Client: The target is the transcription antitermination protein NusB, from Pseudomonadota.

Target sequence: MSGTAERRRGNGARALARKLALQSLYRWQLNPCPWQDLVLEFDLAEEAPRTDREHFTSLVRTVAEQREELDAQLAQWLDRPPAELDPVEHAALWIGLAELRSHPEIPFRVAITEAVGLARRFGATDGHKFVNAVMDRAARALRPHEH

Starting minibinder sequence: SLYILYLELRLVAFNIISRLPGPEAEAFKARFGPIKDPREYAEAIIEWLRKNPIRGAEELRREAEAILREVEEEERRRRR

Consultant: All structures and binding outcomes here are computed predictions, with no measurements behind them.

Client: What does R10Y+K29H do to the starting binder?

Consultant: It is predicted to diminish binding greatly. Binder R10, in helix 1, forms a salt bridge with target D86. Binder K29, in helix 2, hydrogen-bonds to the backbone of target R120 and R121 and rests against R121. The edits remove positive charge at both sites, but the design has no reliable modelled placement, and their effects cannot be separated. The start remains the running best.

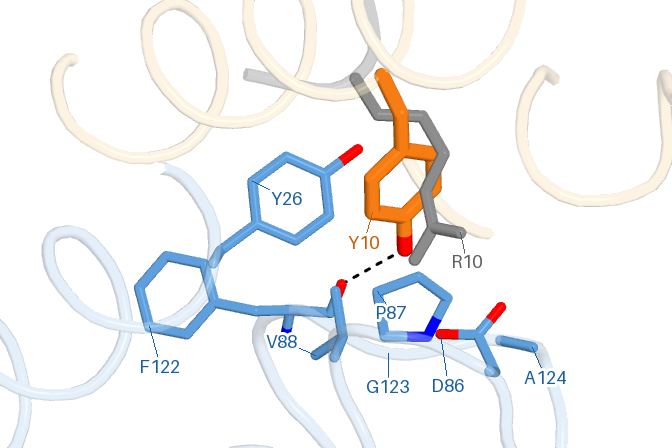
Binder edit R10Y near target Y26, D86 and P87, with the old side chain gray, the new one orange and target residues blue. Dashes in these pictures mark polar contacts in a single prediction; a bond that most other predictions lack is treated as absent in the text.

Client: And R10M on its own?

Consultant: That brings a large predicted loss, so it is dropped. Methionine is long and flexible like arginine, but has no charge to pair with target D86. Its position is uncertain, though this single edit suggests that the salt bridge is an important anchor.

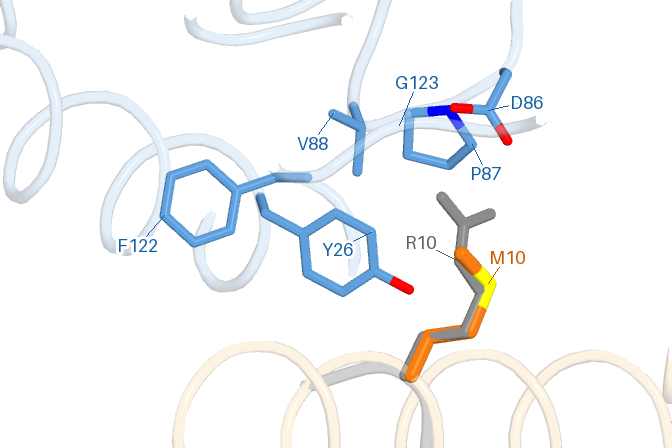
Binder edit R10M, overlaid on the earlier design's pose, near target Y26, D86 and V88.

Client: How does F14Y+R55Y fare?

Consultant: The pair is expected to reduce affinity and is not kept. Binder F14 lies against target L22, Q23 and F122, while R55, in a binder loop, pairs with the negative charge of target E46. Burying a hydroxyl at position 14 or losing that charge pair could each be costly, but there is no dependable pose to check against.

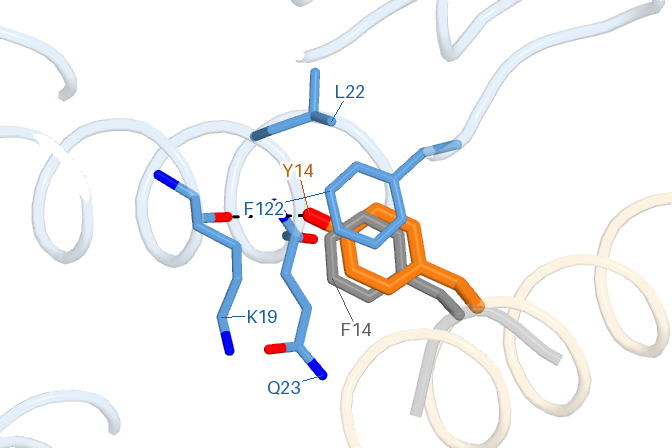
Binder edit F14Y beside target K19, L22, Q23 and F122.

Client: What about S18W+K29E?

Consultant: Predicted binding diminishes sharply, and the start stays. The binder's small S18 only grazes target K19, R121 and F122, so tryptophan may crowd that spot. Glutamate at binder position 29 cannot donate lysine's hydrogen bonds to the target backbone. Both explanations are inferences, since the design finds no convincing seat on NusB.

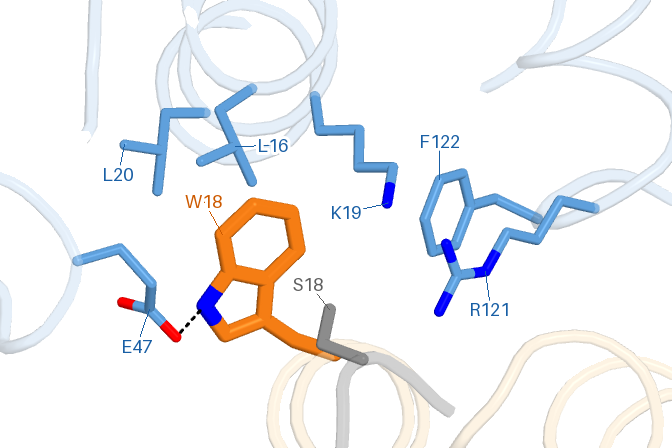
Binder edit S18W near target K19, E47, R121 and F122.

Client: What happens with L7M+N15H?

Consultant: There is a predicted loss, so neither edit is kept. Like L7, binder M7 touches target Y26, L30 and P87 and makes a backbone hydrogen bond with Y26. Binder H15 preserves N15's hydrogen bond to target Q23 and adds packing against it. These contacts do not explain the loss.

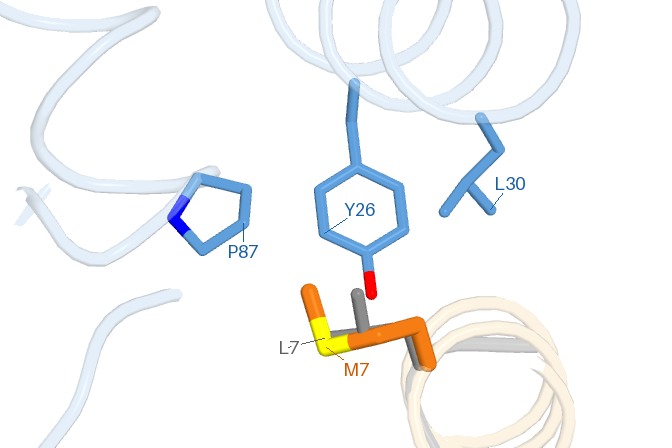
Binder edit L7M among target Y26, L30 and P87.

Client: How does I17W+K29W compare with the running best?

Consultant: It is expected to reduce affinity and is set aside. Binder I17 leans on target F122, next to the target backbone that binder K29 reaches. Bulky rings may fit poorly along this stretch, and lysine's amino group is gone, although the new contacts cannot be assigned with confidence.

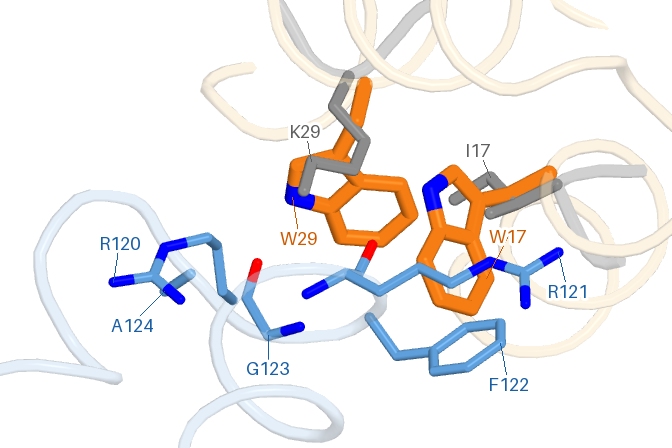
Binder edits I17W+K29W, superimposed on the earlier design's pose, near target R120, R121 and F122.

Client: And L7M+K29V?

Consultant: This design is predicted to diminish binding, leaving the start in place. Methionine changes the shape presented to target Y26, L30 and P87, and valine's side chain cannot hydrogen-bond to the backbone of target R120 and R121. No trustworthy pose emerges, and either edit could be responsible.

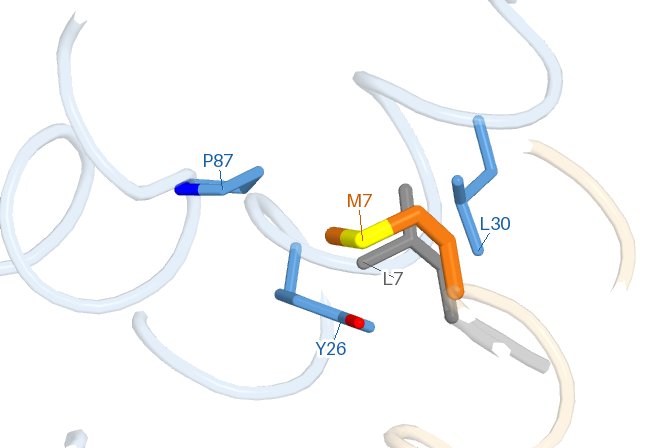
Binder edit L7M with target Y26, L30 and P87.

Client: What is the outcome for L11K+F14Y?

Consultant: A large predicted loss, so both are discarded. Binder L11 sits against target Y26 and R27, and binder F14 meets target L22, Q23 and F122. The edits make this face of helix 1 more polar, and lysine might be repelled by target R27. Without a reliable placement, that remains conjecture.

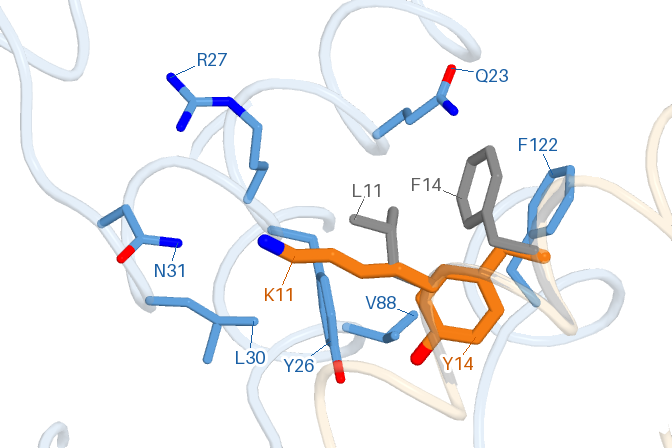
Binder edits L11K+F14Y, overlaid on the earlier design's pose, near target Q23, Y26, R27 and F122.

Client: What does S18E do?

Consultant: It is expected to reduce affinity and is not carried forward. Where serine made only glancing contact, binder E18 packs against target K19, forms a salt bridge with it and hydrogen-bonds to target Q23. However, it also approaches the negative target E47, and binder N15 loses its own bond to Q23. Those costs may outweigh the new salt bridge.

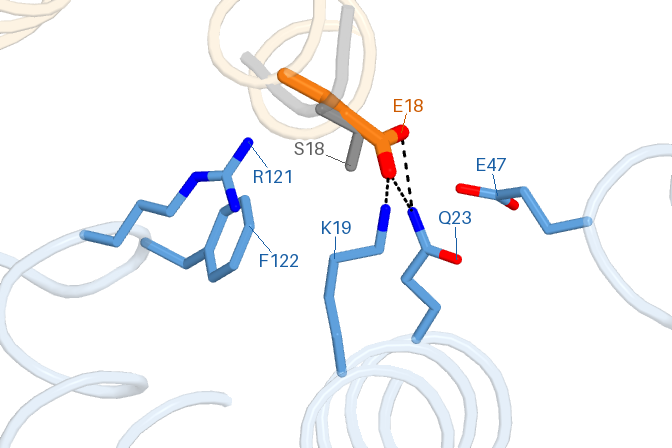
Binder edit S18E near target K19, Q23, E47 and R121.

Client: What about L11Y?

Consultant: L11Y is predicted to boost binding greatly, and it becomes the running best. Binder Y11 retains leucine's packing against target Y26 and R27 and extends it to Q23. An aromatic ring offers a broad surface to a neighbouring ring and to long polar side chains, so it probably covers this part of the target helix more fully.

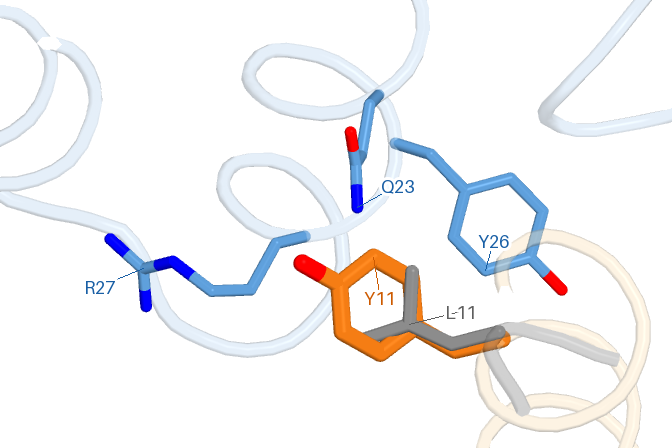
Binder edit L11Y beside target Q23, Y26 and R27.

Client: With Y11 in place, how does F14L fare?

Consultant: Predicted affinity is essentially unchanged, so the running best keeps F14. Binder L14 still touches target F122, but trades L22 and Q23 for Y26 and V88. Binder R10 also gains packing against target Y26, and binder S18 a backbone hydrogen bond with target R121. The lost and gained contacts appear to balance.

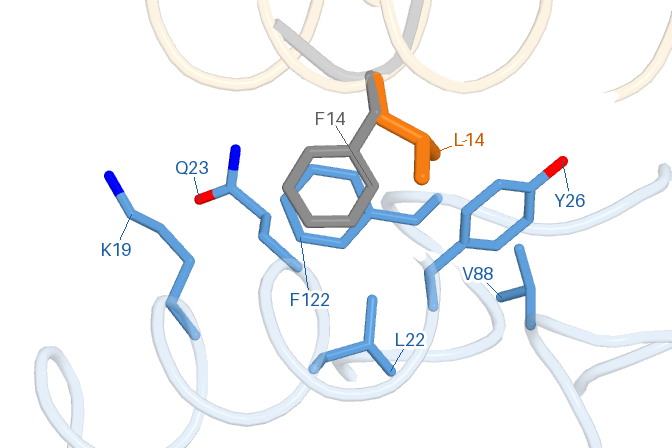
Binder edit F14L among target L22, Q23, Y26, V88 and F122.

Client: And L5P+K29I?

Consultant: The pair is expected to reduce affinity substantially and is dropped. Binder I29 rests on target R121 but lacks lysine's hydrogen bonds to the backbone of R120 and R121. Binder position 5 has no lasting target contact before or after, yet proline could disturb helix 1 because it lacks a backbone amide hydrogen. Either effect may contribute.

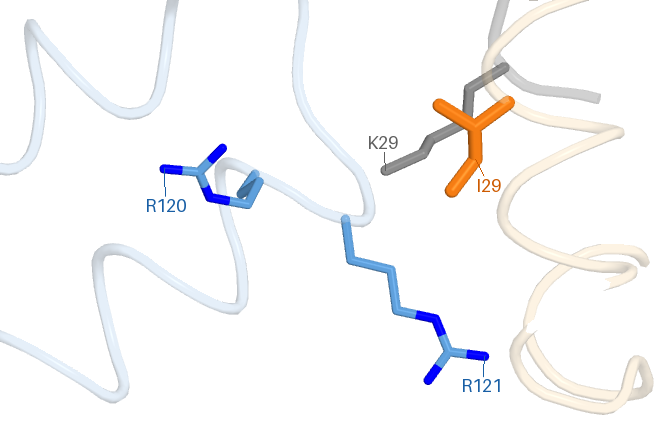
Binder edit K29I beside target R120 and R121.

Client: What comes of I16V?

Consultant: There is no appreciable predicted change, and the running best stands. Neither isoleucine nor valine at this position in binder helix 1 makes persistent contact with NusB, which may be why trimming a carbon matters so little.

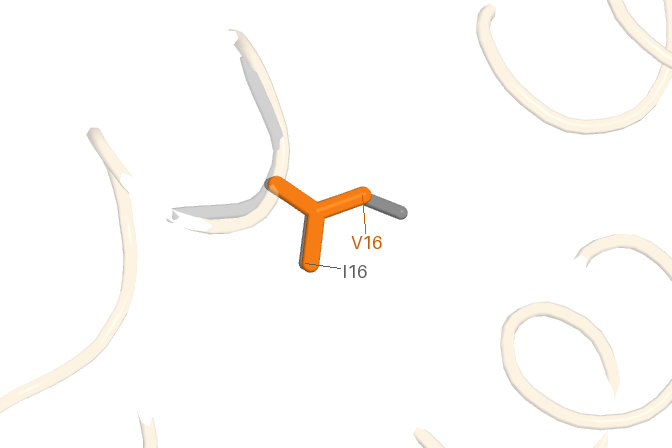
Binder edit I16V, with no target residue near enough to be drawn.

Client: How does L7M+Y11R turn out?

Consultant: It gives a large predicted loss and is not kept. In the running best, binder L7 packs against target L30 and P87, and binder Y11 covers target Q23, Y26 and R27. Arginine removes the ring and could put positive charge beside R27. The pose is uncertain, though, and M7 may share the blame.

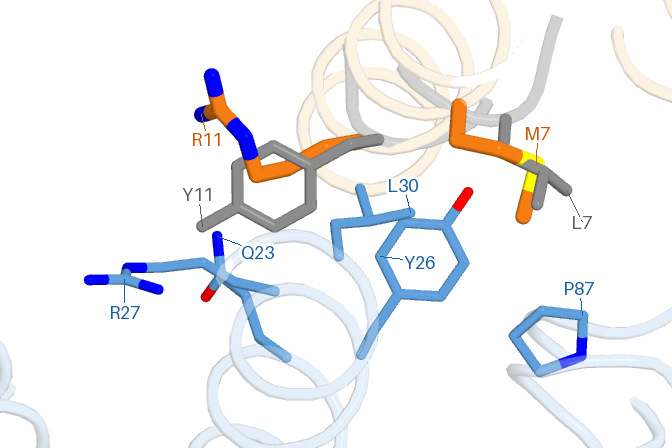
Binder edits L7M+Y11R near target Q23, Y26, R27, L30 and P87.

Client: What about S18D+G22E?

Consultant: This design is expected to enhance affinity, and both edits join L11Y in the running best. Binder D18 turns serine's light touch into packing against target K19 and F122, with a salt bridge to K19, although the like-charged target E47 is close. Binder E22 just brushes target R121, where glycine had no steady contact. Binder I17 and L20 gain backbone hydrogen bonds with R121, and I17 also packs against it.

Aspartate's shorter reach may suit this site better than glutamate's did, and binder N15 keeps its bond to target Q23 this time. Still, neither edit appears alone, so neither can take the credit.

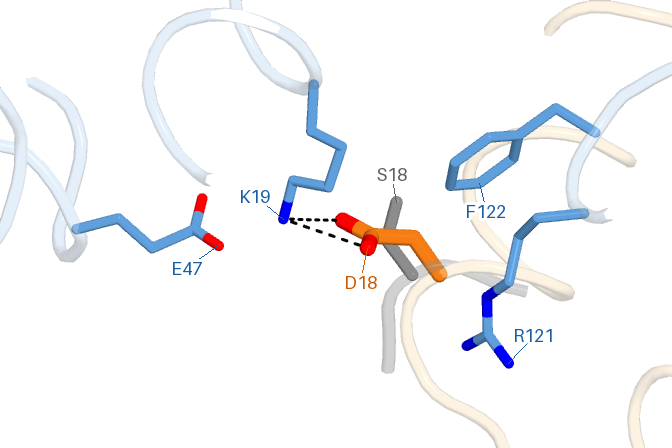
Binder edit S18D near target K19, E47, R121 and F122.

Client: What does F14L+N15F do from there?

Consultant: It yields a predicted gain and becomes the running best. Binder L14 keeps contact with target F122 and exchanges L22 and Q23 for Y26. Binder F15 packs against target Q23 in place of asparagine's hydrogen bond. Binder D18 now hydrogen-bonds to Q23, and adds a salt bridge and a backbone hydrogen bond with target R121. Meanwhile, binder Y11 loses its packing against Q23, and binder I17 and L20 lose their backbone bonds with R121.

F14L alone was neutral, which hints at a role for F15, but that was before S18D+G22E, so the gain may depend on the combination.

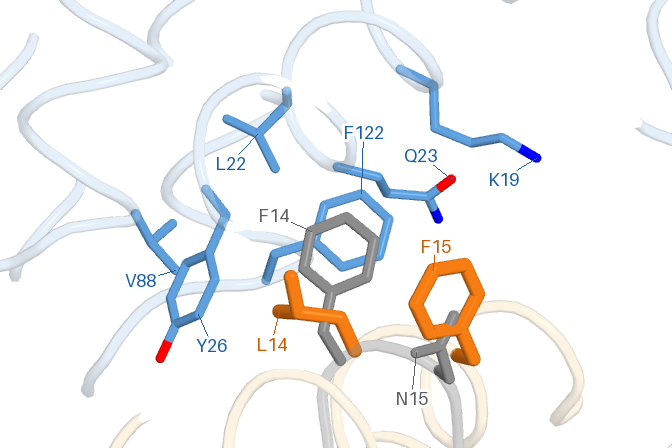
Binder edits F14L+N15F among target L22, Q23, Y26 and F122.

Client: And R10M+Y11L?

Consultant: It is predicted to diminish binding greatly, so the running best is unchanged. Binder M10 loses the salt bridge to target D86 and only skims target Y26. Binder L11 touches target Y26 and R27 as tyrosine did, but with a smaller side chain. Binder L14 gains contact with target V88, while binder L7 loses target P87. The result agrees with the earlier single edits, which favored arginine at 10 and tyrosine at 11.

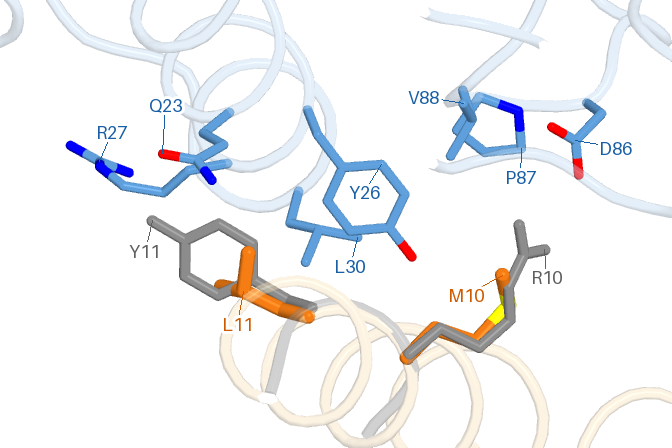
Binder edits R10M+Y11L near target Y26, R27, D86 and P87.

Client: Which design is best overall?

Consultant: The one carrying L11Y+F14L+N15F+S18D+G22E. It shows a large predicted gain over the start, and its interface is modelled with confidence.

Final sequence: SLYILYLELRYVALFIIDRLPEPEAEAFKARFGPIKDPREYAEAIIEWLRKNPIRGAEELRREAEAILREVEEEERRRRR

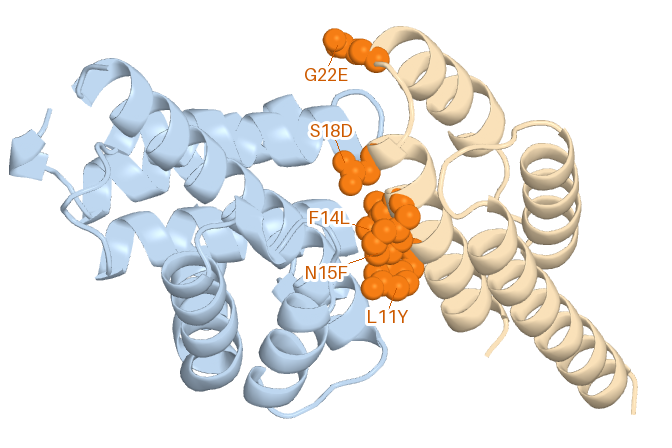
The whole final complex, with the target pale blue, the binder pale orange and the side chains that differ from the start as orange spheres.

Client: So what does this target want from a binder?

Consultant: The predictions favor a helix with a hydrophobic and aromatic face, supported by charge pairs. The clearest evidence is for arginine at binder position 10, opposite target D86, and tyrosine at 11, against target Y26 and R27. Around them, binder L7 meets target L30 and P87, and binder positions 14 and 17 offer nonpolar side chains to target F122, with either leucine or phenylalanine tolerated at 14.

Other preferences rest on combined edits. These are binder F15 against target Q23, a short acidic D18 pairing with target K19 and R121, and binder E22, which forms a salt bridge with target R120 in the final model. Binder K29 keeps its hydrogen bonds to the target backbone, and binder R55 its salt bridge to target E46. Every design replacing either shows a predicted loss, though always alongside another edit.

The predictions argue against removing the charge at binder position 10 or placing glutamate at 18. More tentatively, because these edits came in pairs, they disfavor positive charge at 11, tyrosine at 14, methionine at 7, histidine at 15, tryptophan at 17 or 18, and proline within helix 1.